The target was an ESAT-6-like protein, with this sequence: MEGILKVTPEKLTEGASNFGNSGKTVSSLTSEMMTTVKNLSTVWEGEASSAYVNKFSQLQDDIERMNRMIQEHVTDLNDMARTYQEAENANTQESGGLQGDVIQ

The starting minibinder was: DDDDDDDSDRRRIRRIRRRLKRLAGRQISLVEEIKIGLKKEYDKKKKDGDDDDDAEKIEKVLKKLDKLTNKLKNQ

Folding the sequences together gives this model.
Amino acid sequence: MEGILKVTPEKLTEGASNFGNSGKTVSSLTSEMMTTVKNLSTVWEGEASSAYVNKFSQLQDDIERMNRMIQEHVTDLNDMARTYQEAENANTQESGGLQGDVIQ
Amino acid sequence: DDDDDDDSDRRRIRRIRRRLKRLAGRQISLVEEIKIGLKKEYDKKKKDGDDDDDAEKIEKVLKKLDKLTNKLKNQ
């Protein structure tokens, strides 16, 4: 299985966008879980529930940090794709130079 | 030359994806532990027989956690 053959700039950009959305979705679900767990404080008292809330909060912090790393990489990939696209446009414009009528 | 550096972004993305999946898995495991504790609290509230509002609130939280866990597993 060779991944080298089929990767295009468009598929990398789409993959990066899907990756970024996954990071945001996981972060959002974790935050919603935290809110839900905090609602227990009125009916589940004691050290056990407090320990779980603290552990959950630490995991949420890790997930948010990971999501920031993901968004930075997505931004980098989009910048690279844009640079590639601008080079392609300049190359086409240099060779064409006309009103965009190209098929013969 | 390019072979060594060309794949570094793809390897980094795969590494980050694996880390995210591991963190999400740890979150799911912690929720399962919470559900066990909540079920014990539910049984205590039900055994005492007087606190239907608290028992209902626990049930709502259990249901919500199941829904969120299922969504997280699909990521």

Every structure and binding outcome here was computed, and none was measured in the lab.

## Variant 1: I16L

Let's begin in the binder's first helix, where I16L replaced an isoleucine nestled among target residues F19, M66, I70 and H73. The edit was predicted to be beneficial, and this variant became the working design.

Leucine touched the same residues, so the contacts alone don't explain the gain. Isoleucine branches right next to the backbone, and leucine, branching farther out, may have sat more comfortably in the helix while covering the same largely hydrophobic patch.

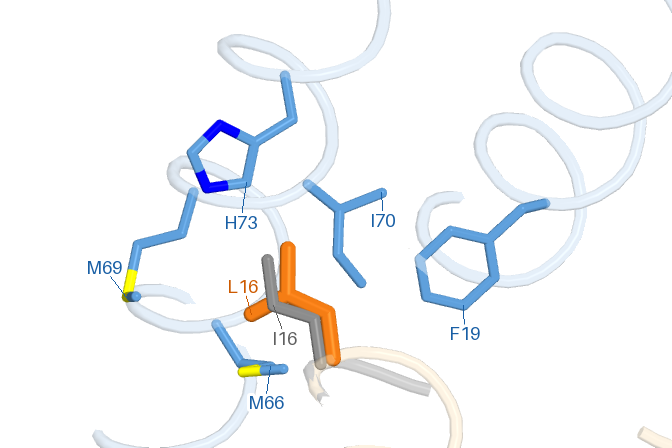
I16L is shown with the old side chain in gray, the new one in orange, and target residues F19, M66, M69, I70 and H73 in blue. In every panel, a dashed line is a polar contact in that particular model; the discussion ignores those that don't recur across predictions.

## Variant 2: L38D

Farther along that helix, L38 rested against the target's L40 and W44, and L38D put an aspartate in its place. The modelled interface deteriorated sharply, so the leucine stayed.

Aspartate still reached both neighbours, while the binder's L30 lost touch with target Y52. The likely problem was chemical: a carboxylate pressed against leucine and tryptophan gives up favorable interactions with water and gets little in return.

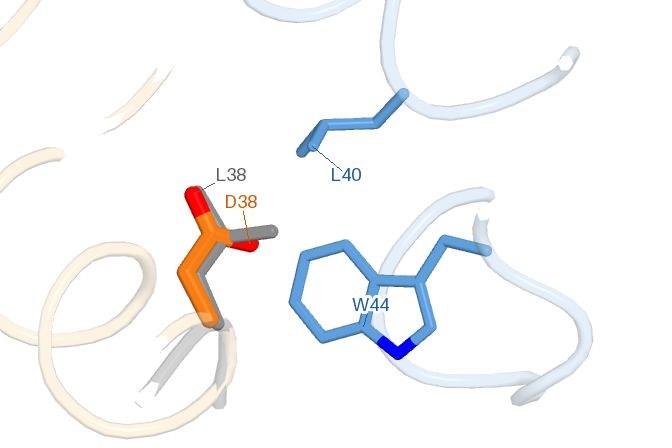
L38D is shown beside target residues L40 and W44.

## Variant 3: L20F

What about a larger hydrophobic side chain? L20F introduced an aromatic ring where leucine had met target V26 and M66. The prediction was neutral, and the edit was set aside.

The ring kept V26, left M66, and reached target F19, S22, G23 and I70. Elsewhere, binder L16 picked up target M69, and binder Q27 formed a hydrogen bond to target T30. But the binder's V31 and A-to-be-tested neighbour positions did not all hold: V31 parted from target M33, and I34 from target F56. Gains and losses may simply have cancelled.

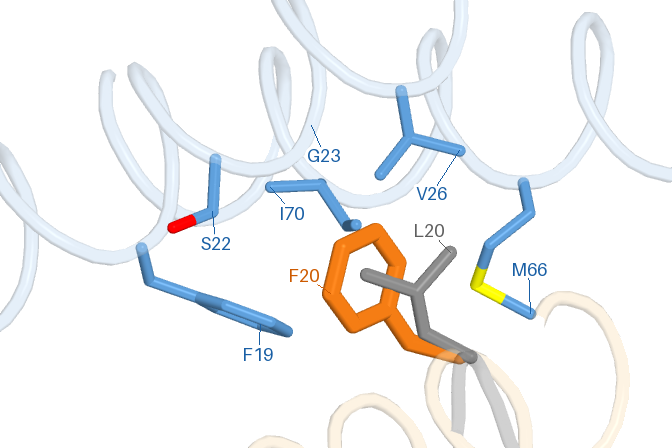
L20F appears among target residues F19, S22, G23, V26, M66 and I70.

## Variant 4: D54F

Now we cross to the second helix, where D54F replaced an aspartate lying against target V43. This variant ranked far worse than the working design and was dropped.

Phenylalanine touched V43 too and found no new partner, while the binder's distant I13 lost target F19. Those contacts don't readily explain so large a setback. Perhaps the ring was too bulky or too exposed, or perhaps aspartate had stabilized the start of the helix, as acidic residues often do.

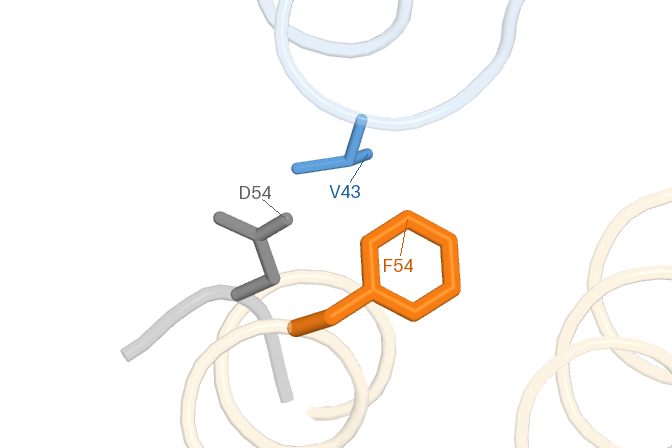
D54F is shown next to target residue V43.

## Variant 5: I13Q

Back on the first helix, I13Q exchanged an isoleucine that touched target F19 for a polar glutamine. This was expected to help, and it joined I16L in the working design.

Glutamine stayed against F19 and also formed a hydrogen bond to target H73. Nearby, binder R12 gained a salt bridge to target D76, and binder L16 reached target M69. Glutamine plausibly suited this mixed surface, offering a short hydrocarbon stretch to the phenylalanine and an amide to the histidine.

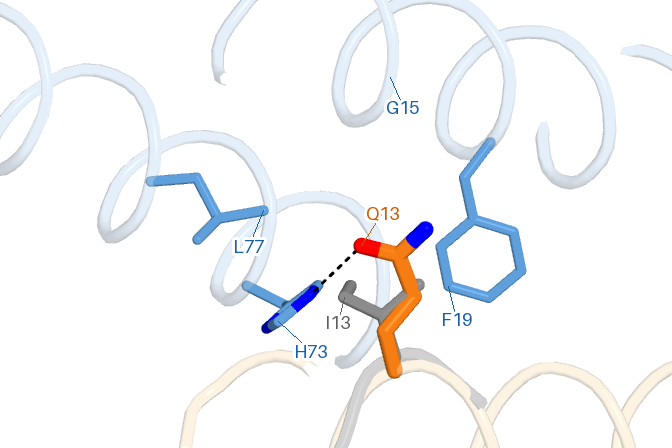
I13Q is drawn with target residues G15, F19, H73 and L77.

## Variant 6: K71I

Near the end of the second helix, K71 leaned on target L29, and K71I made it shorter, branched and uncharged. The edit was predicted to be strongly deleterious, so the working design kept its lysine.

The binder shifted on the target, and isoleucine met target T25 and V26 instead. Binder R19 and L20 reached target M69, and binder R26 formed a salt bridge with target D62. Meanwhile the binder's D9, R12 and Q13 lost their packing against the target's L77, H73 and F19, respectively. The cost may therefore have arisen on the other helix, whose beginning loosened in the new pose.

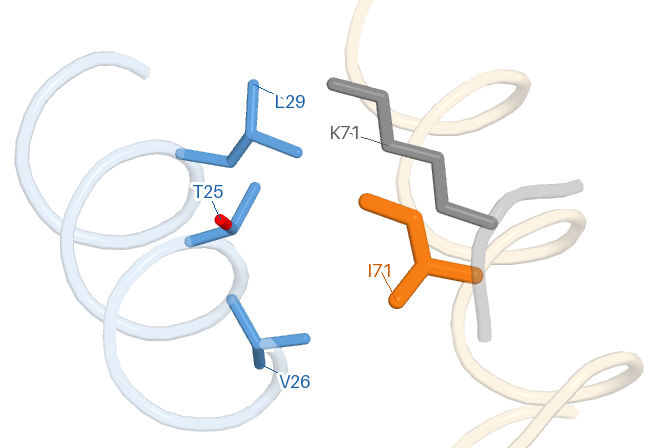
K71I is shown with target residues T25, V26 and L29, with the old binder laid onto the new pose.

## Variant 7: R17E

Here is a charge reversal: R17E changed a first-helix arginine that lay against target F19. The variant ranked about level with the working design and was not adopted.

Glutamate kept the F19 contact. That suggests the ring mainly needed the hydrocarbon stem that both side chains have, whatever the charge at the tip.

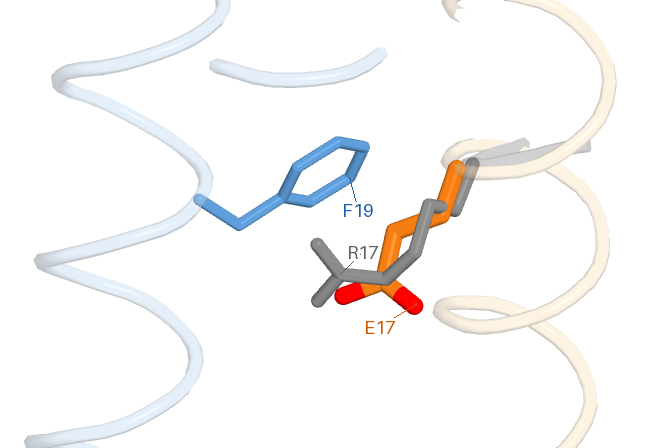
R17E is shown beside target residue F19.

## Variant 8: L16M

L16M returned to position 16, where leucine by now touched target F19, M66, M69, I70 and H73. The modelled interface neither improved nor deteriorated, and leucine remained.

Methionine had the same partners. Binder Q27 gained target I63, while binder R12 no longer rested on target H73. Like leucine, methionine is hydrophobic and unbranched next to the backbone, so the tie fits our earlier reading of this position.

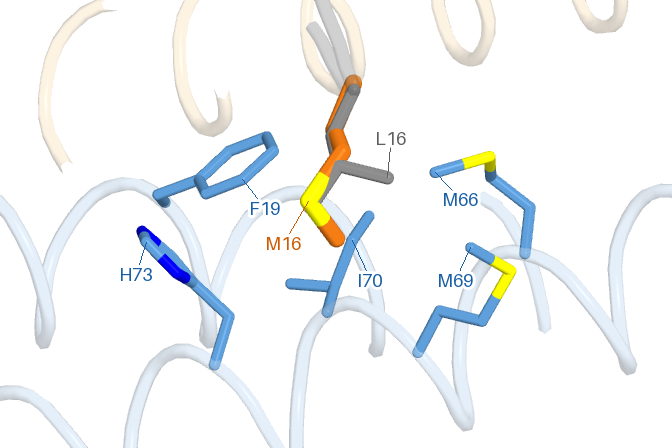
L16M appears among target residues F19, M66, M69, I70 and H73.

## Variant 9: R19M

One helical turn along, the binder's R19 touched target M66 and sat near another positive charge, target R65. R19M removed the binder's charge there. It was predicted to be neutral and was not carried forward.

Methionine preserved the M66 contact and ended the close approach of like charges. Any repulsion had probably been mild, since flexible, water-exposed arginines can accommodate one another.

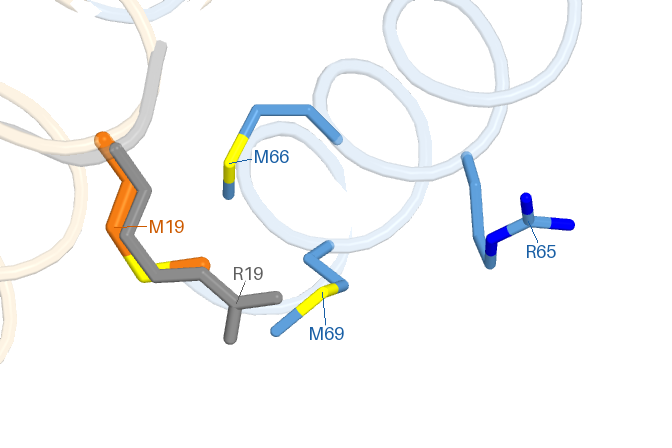
R19M is drawn with target residues R65, M66 and M69.

## Variant 10: R17K

With R17K, the arginine against target F19 became a lysine, retaining its positive charge. The edit was expected to make little difference, so arginine stayed.

Lysine also met F19, and binder Q27 picked up target I63. Arginine, glutamate and lysine had now fared alike here, strengthening the idea that the stem mattered more than the tip.

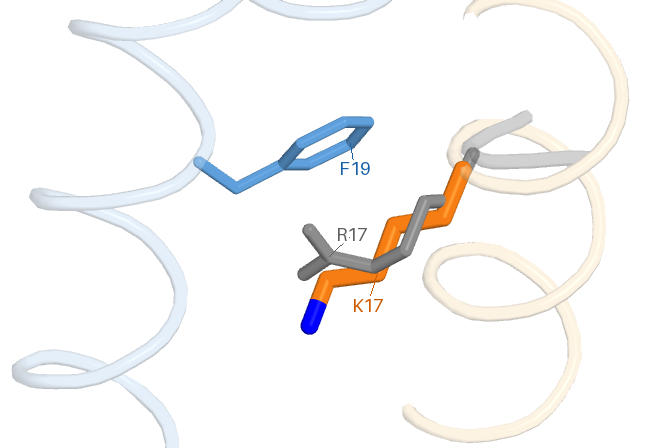
R17K is shown next to target residue F19.

## Variant 11: E33R

Later in the first helix, E33 lay alongside target Y52, and E33R reversed its charge. The ranking hardly moved, and the working design was unchanged.

Arginine lay against Y52 as well, and binder Q27 again gained target I63. Neither side chain at position 33 formed a salt bridge with the target, which may be why the sign of the charge counted for so little.

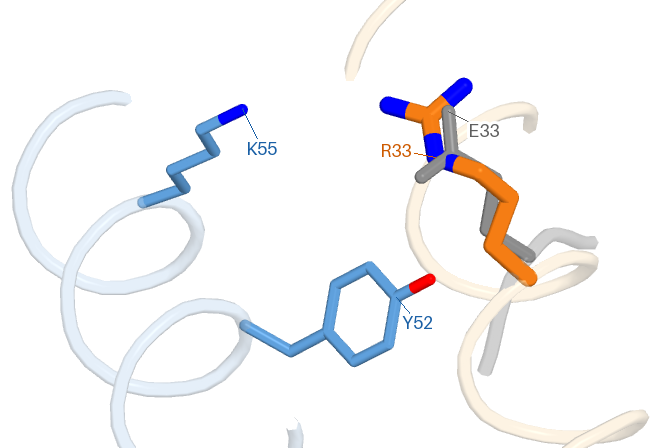
E33R appears with target residues Y52 and K55.

## Variant 12: I34A

Next door, I34A trimmed an isoleucine that touched target V37, Y52 and F56 down to a methyl group. The modelled interface improved, and the working design now carried I13Q/I16L/I34A.

Alanine kept Y52 and F56 but gave up V37. Notice what happened around it: binder L65 reached target V37 and M33, and binder E33 formed a backbone hydrogen bond to target Y52, although binder K57 lost target V43. The smaller residue may have let both helices settle closer to the target, and alanine's preference for helices could have contributed.

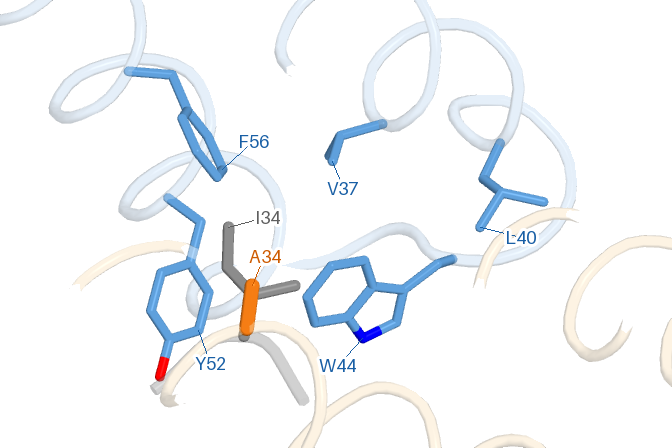
I34A is shown among target residues V37, L40, W44, Y52 and F56.

## Variant 13: D1N

At the binder's amino terminus, D1N neutralized a loop aspartate that had no lasting contact with the target. The edit was predicted to be neutral and was left out.

Asparagine found no regular partner either. This position was presumably too far from the interface to matter.

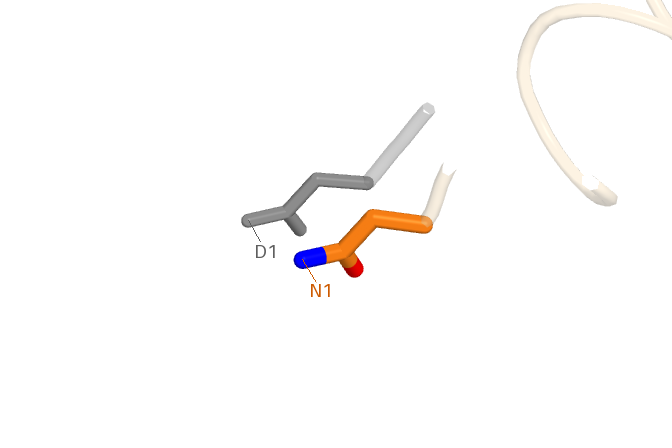
D1N is shown alone, with no target residue near enough to be drawn.

## Variant 14: R19K

R19K revisited the first-helix arginine resting on target M66. The variant ranked much the same as the working design, which kept its arginine.

Lysine maintained the contact, just as methionine had. A long side chain with some hydrocarbon to lay against M66 seemed sufficient, charged or not.

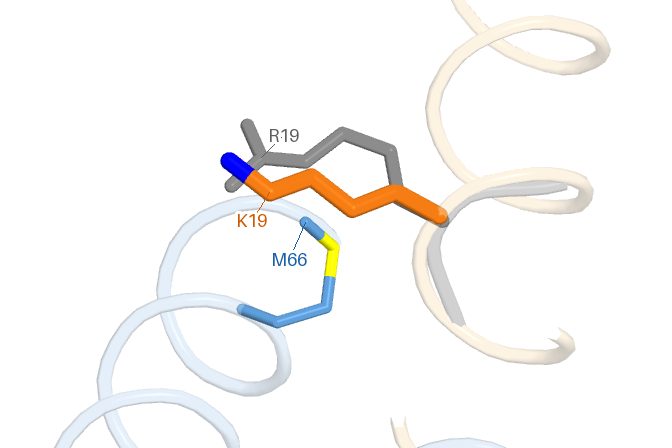
R19K is drawn beside target residue M66.

## Variant 15: E33R alongside A34

E33R came up again, now with alanine at position 34. In this setting, the glutamate both touched target Y52 and made a backbone hydrogen bond to it. The swap was expected neither to help nor to hurt, and glutamate was retained.

Arginine preserved both interactions. A bond made through the backbone need not depend on the side chain, which probably helped this position stay tolerant.

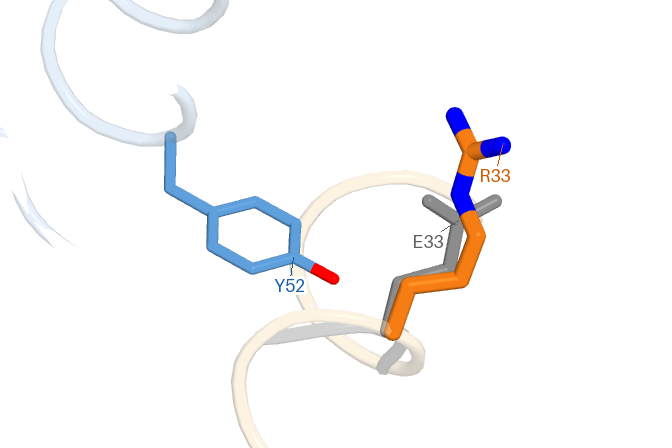
E33R is shown next to target residue Y52.

## Variant 16: K64R

On the second helix, K64R replaced a lysine that lay against target E32 and T36 and formed a salt bridge with E32. The modelled interface held about steady, and the edit was not taken up.

Arginine kept the salt bridge and the T36 contact, though it no longer nestled against E32. Either positive side chain apparently served as a partner for that glutamate.

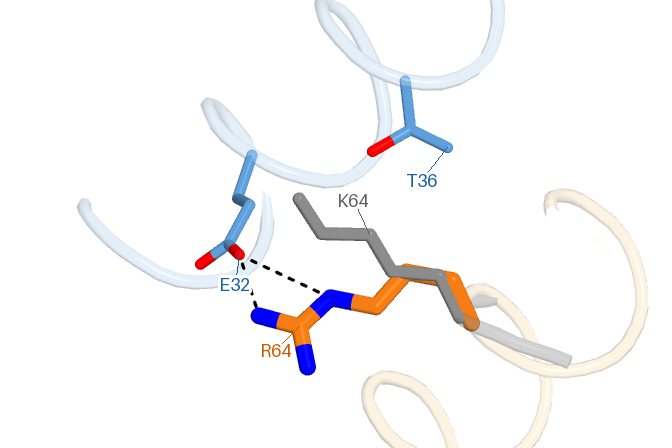
K64R appears with target residues E32 and T36.

## Variant 17: D9P

Near the start of the first helix, D9P put proline in place of an aspartate touching target L77. The prediction was for essentially no change, so aspartate stayed.

Proline kept L77 and added target M80. It is often tolerated near the beginning of a helix, where few backbone hydrogen bonds are at stake, but the extra contact at the edge of the interface seemed to offer little.

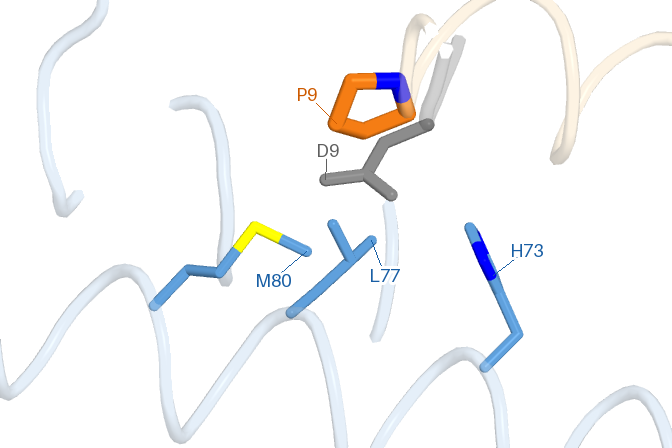
D9P is drawn with target residues H73, L77 and M80.

## The final design

The best design overall was I13Q/I16L/I34A. It ranked far better than the starting binder, and its interface was predicted with confidence.

Its sequence was: DDDDDDDSDRRRQRRLRRRLKRLAGRQISLVEEAKIGLKKEYDKKKKDGDDDDDAEKIEKVLKKLDKLTNKLKNQ

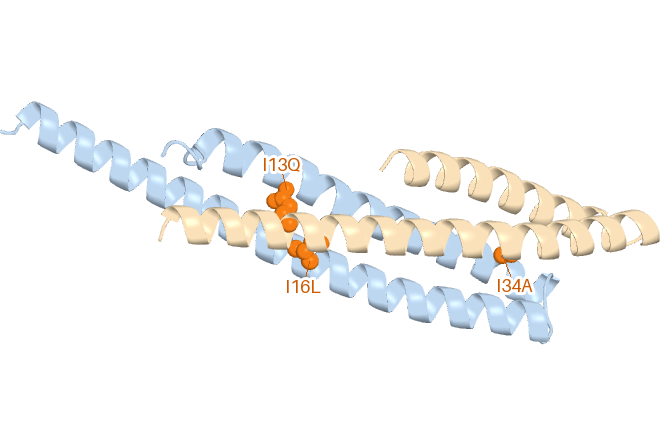
The whole final complex is shown with the target in pale blue, the binder in pale orange, and the side chains changed by I13Q/I16L/I34A as orange spheres.

## What this target wants

So what should we take away? The predictions favored two helices covering a long, mostly hydrophobic face of the target. On the first, binder L16, L20 and L23 gathered around target M66, while binder Q27, L30, V31 and A34 surrounded target F56, and binder L38 met target L40 and W44. On the second, binder I58, V61, L65, L68 and L72 followed the target from V43 back to V26. Many of these positions were never edited, so their importance is inferred from the modelled contacts.

Among the edited binder positions, the predictions favored leucine or methionine at 16, a small alanine at 34, and at 13 a glutamine able to hydrogen bond with target H73. Position 20 accepted leucine or phenylalanine, and position 64 accepted lysine or arginine opposite target E32. Positions 17, 19 and 33 tolerated long side chains of differing charge, and the edits at 1 and 9 mattered little.

The predictions argued strongly against aspartate at the hydrophobic position 38, phenylalanine in place of D54, and isoleucine in place of K71. In other words, they favored keeping the core hydrophobic and well fitted, and keeping those polar residues at the rim even where the neighbouring target surface was greasy.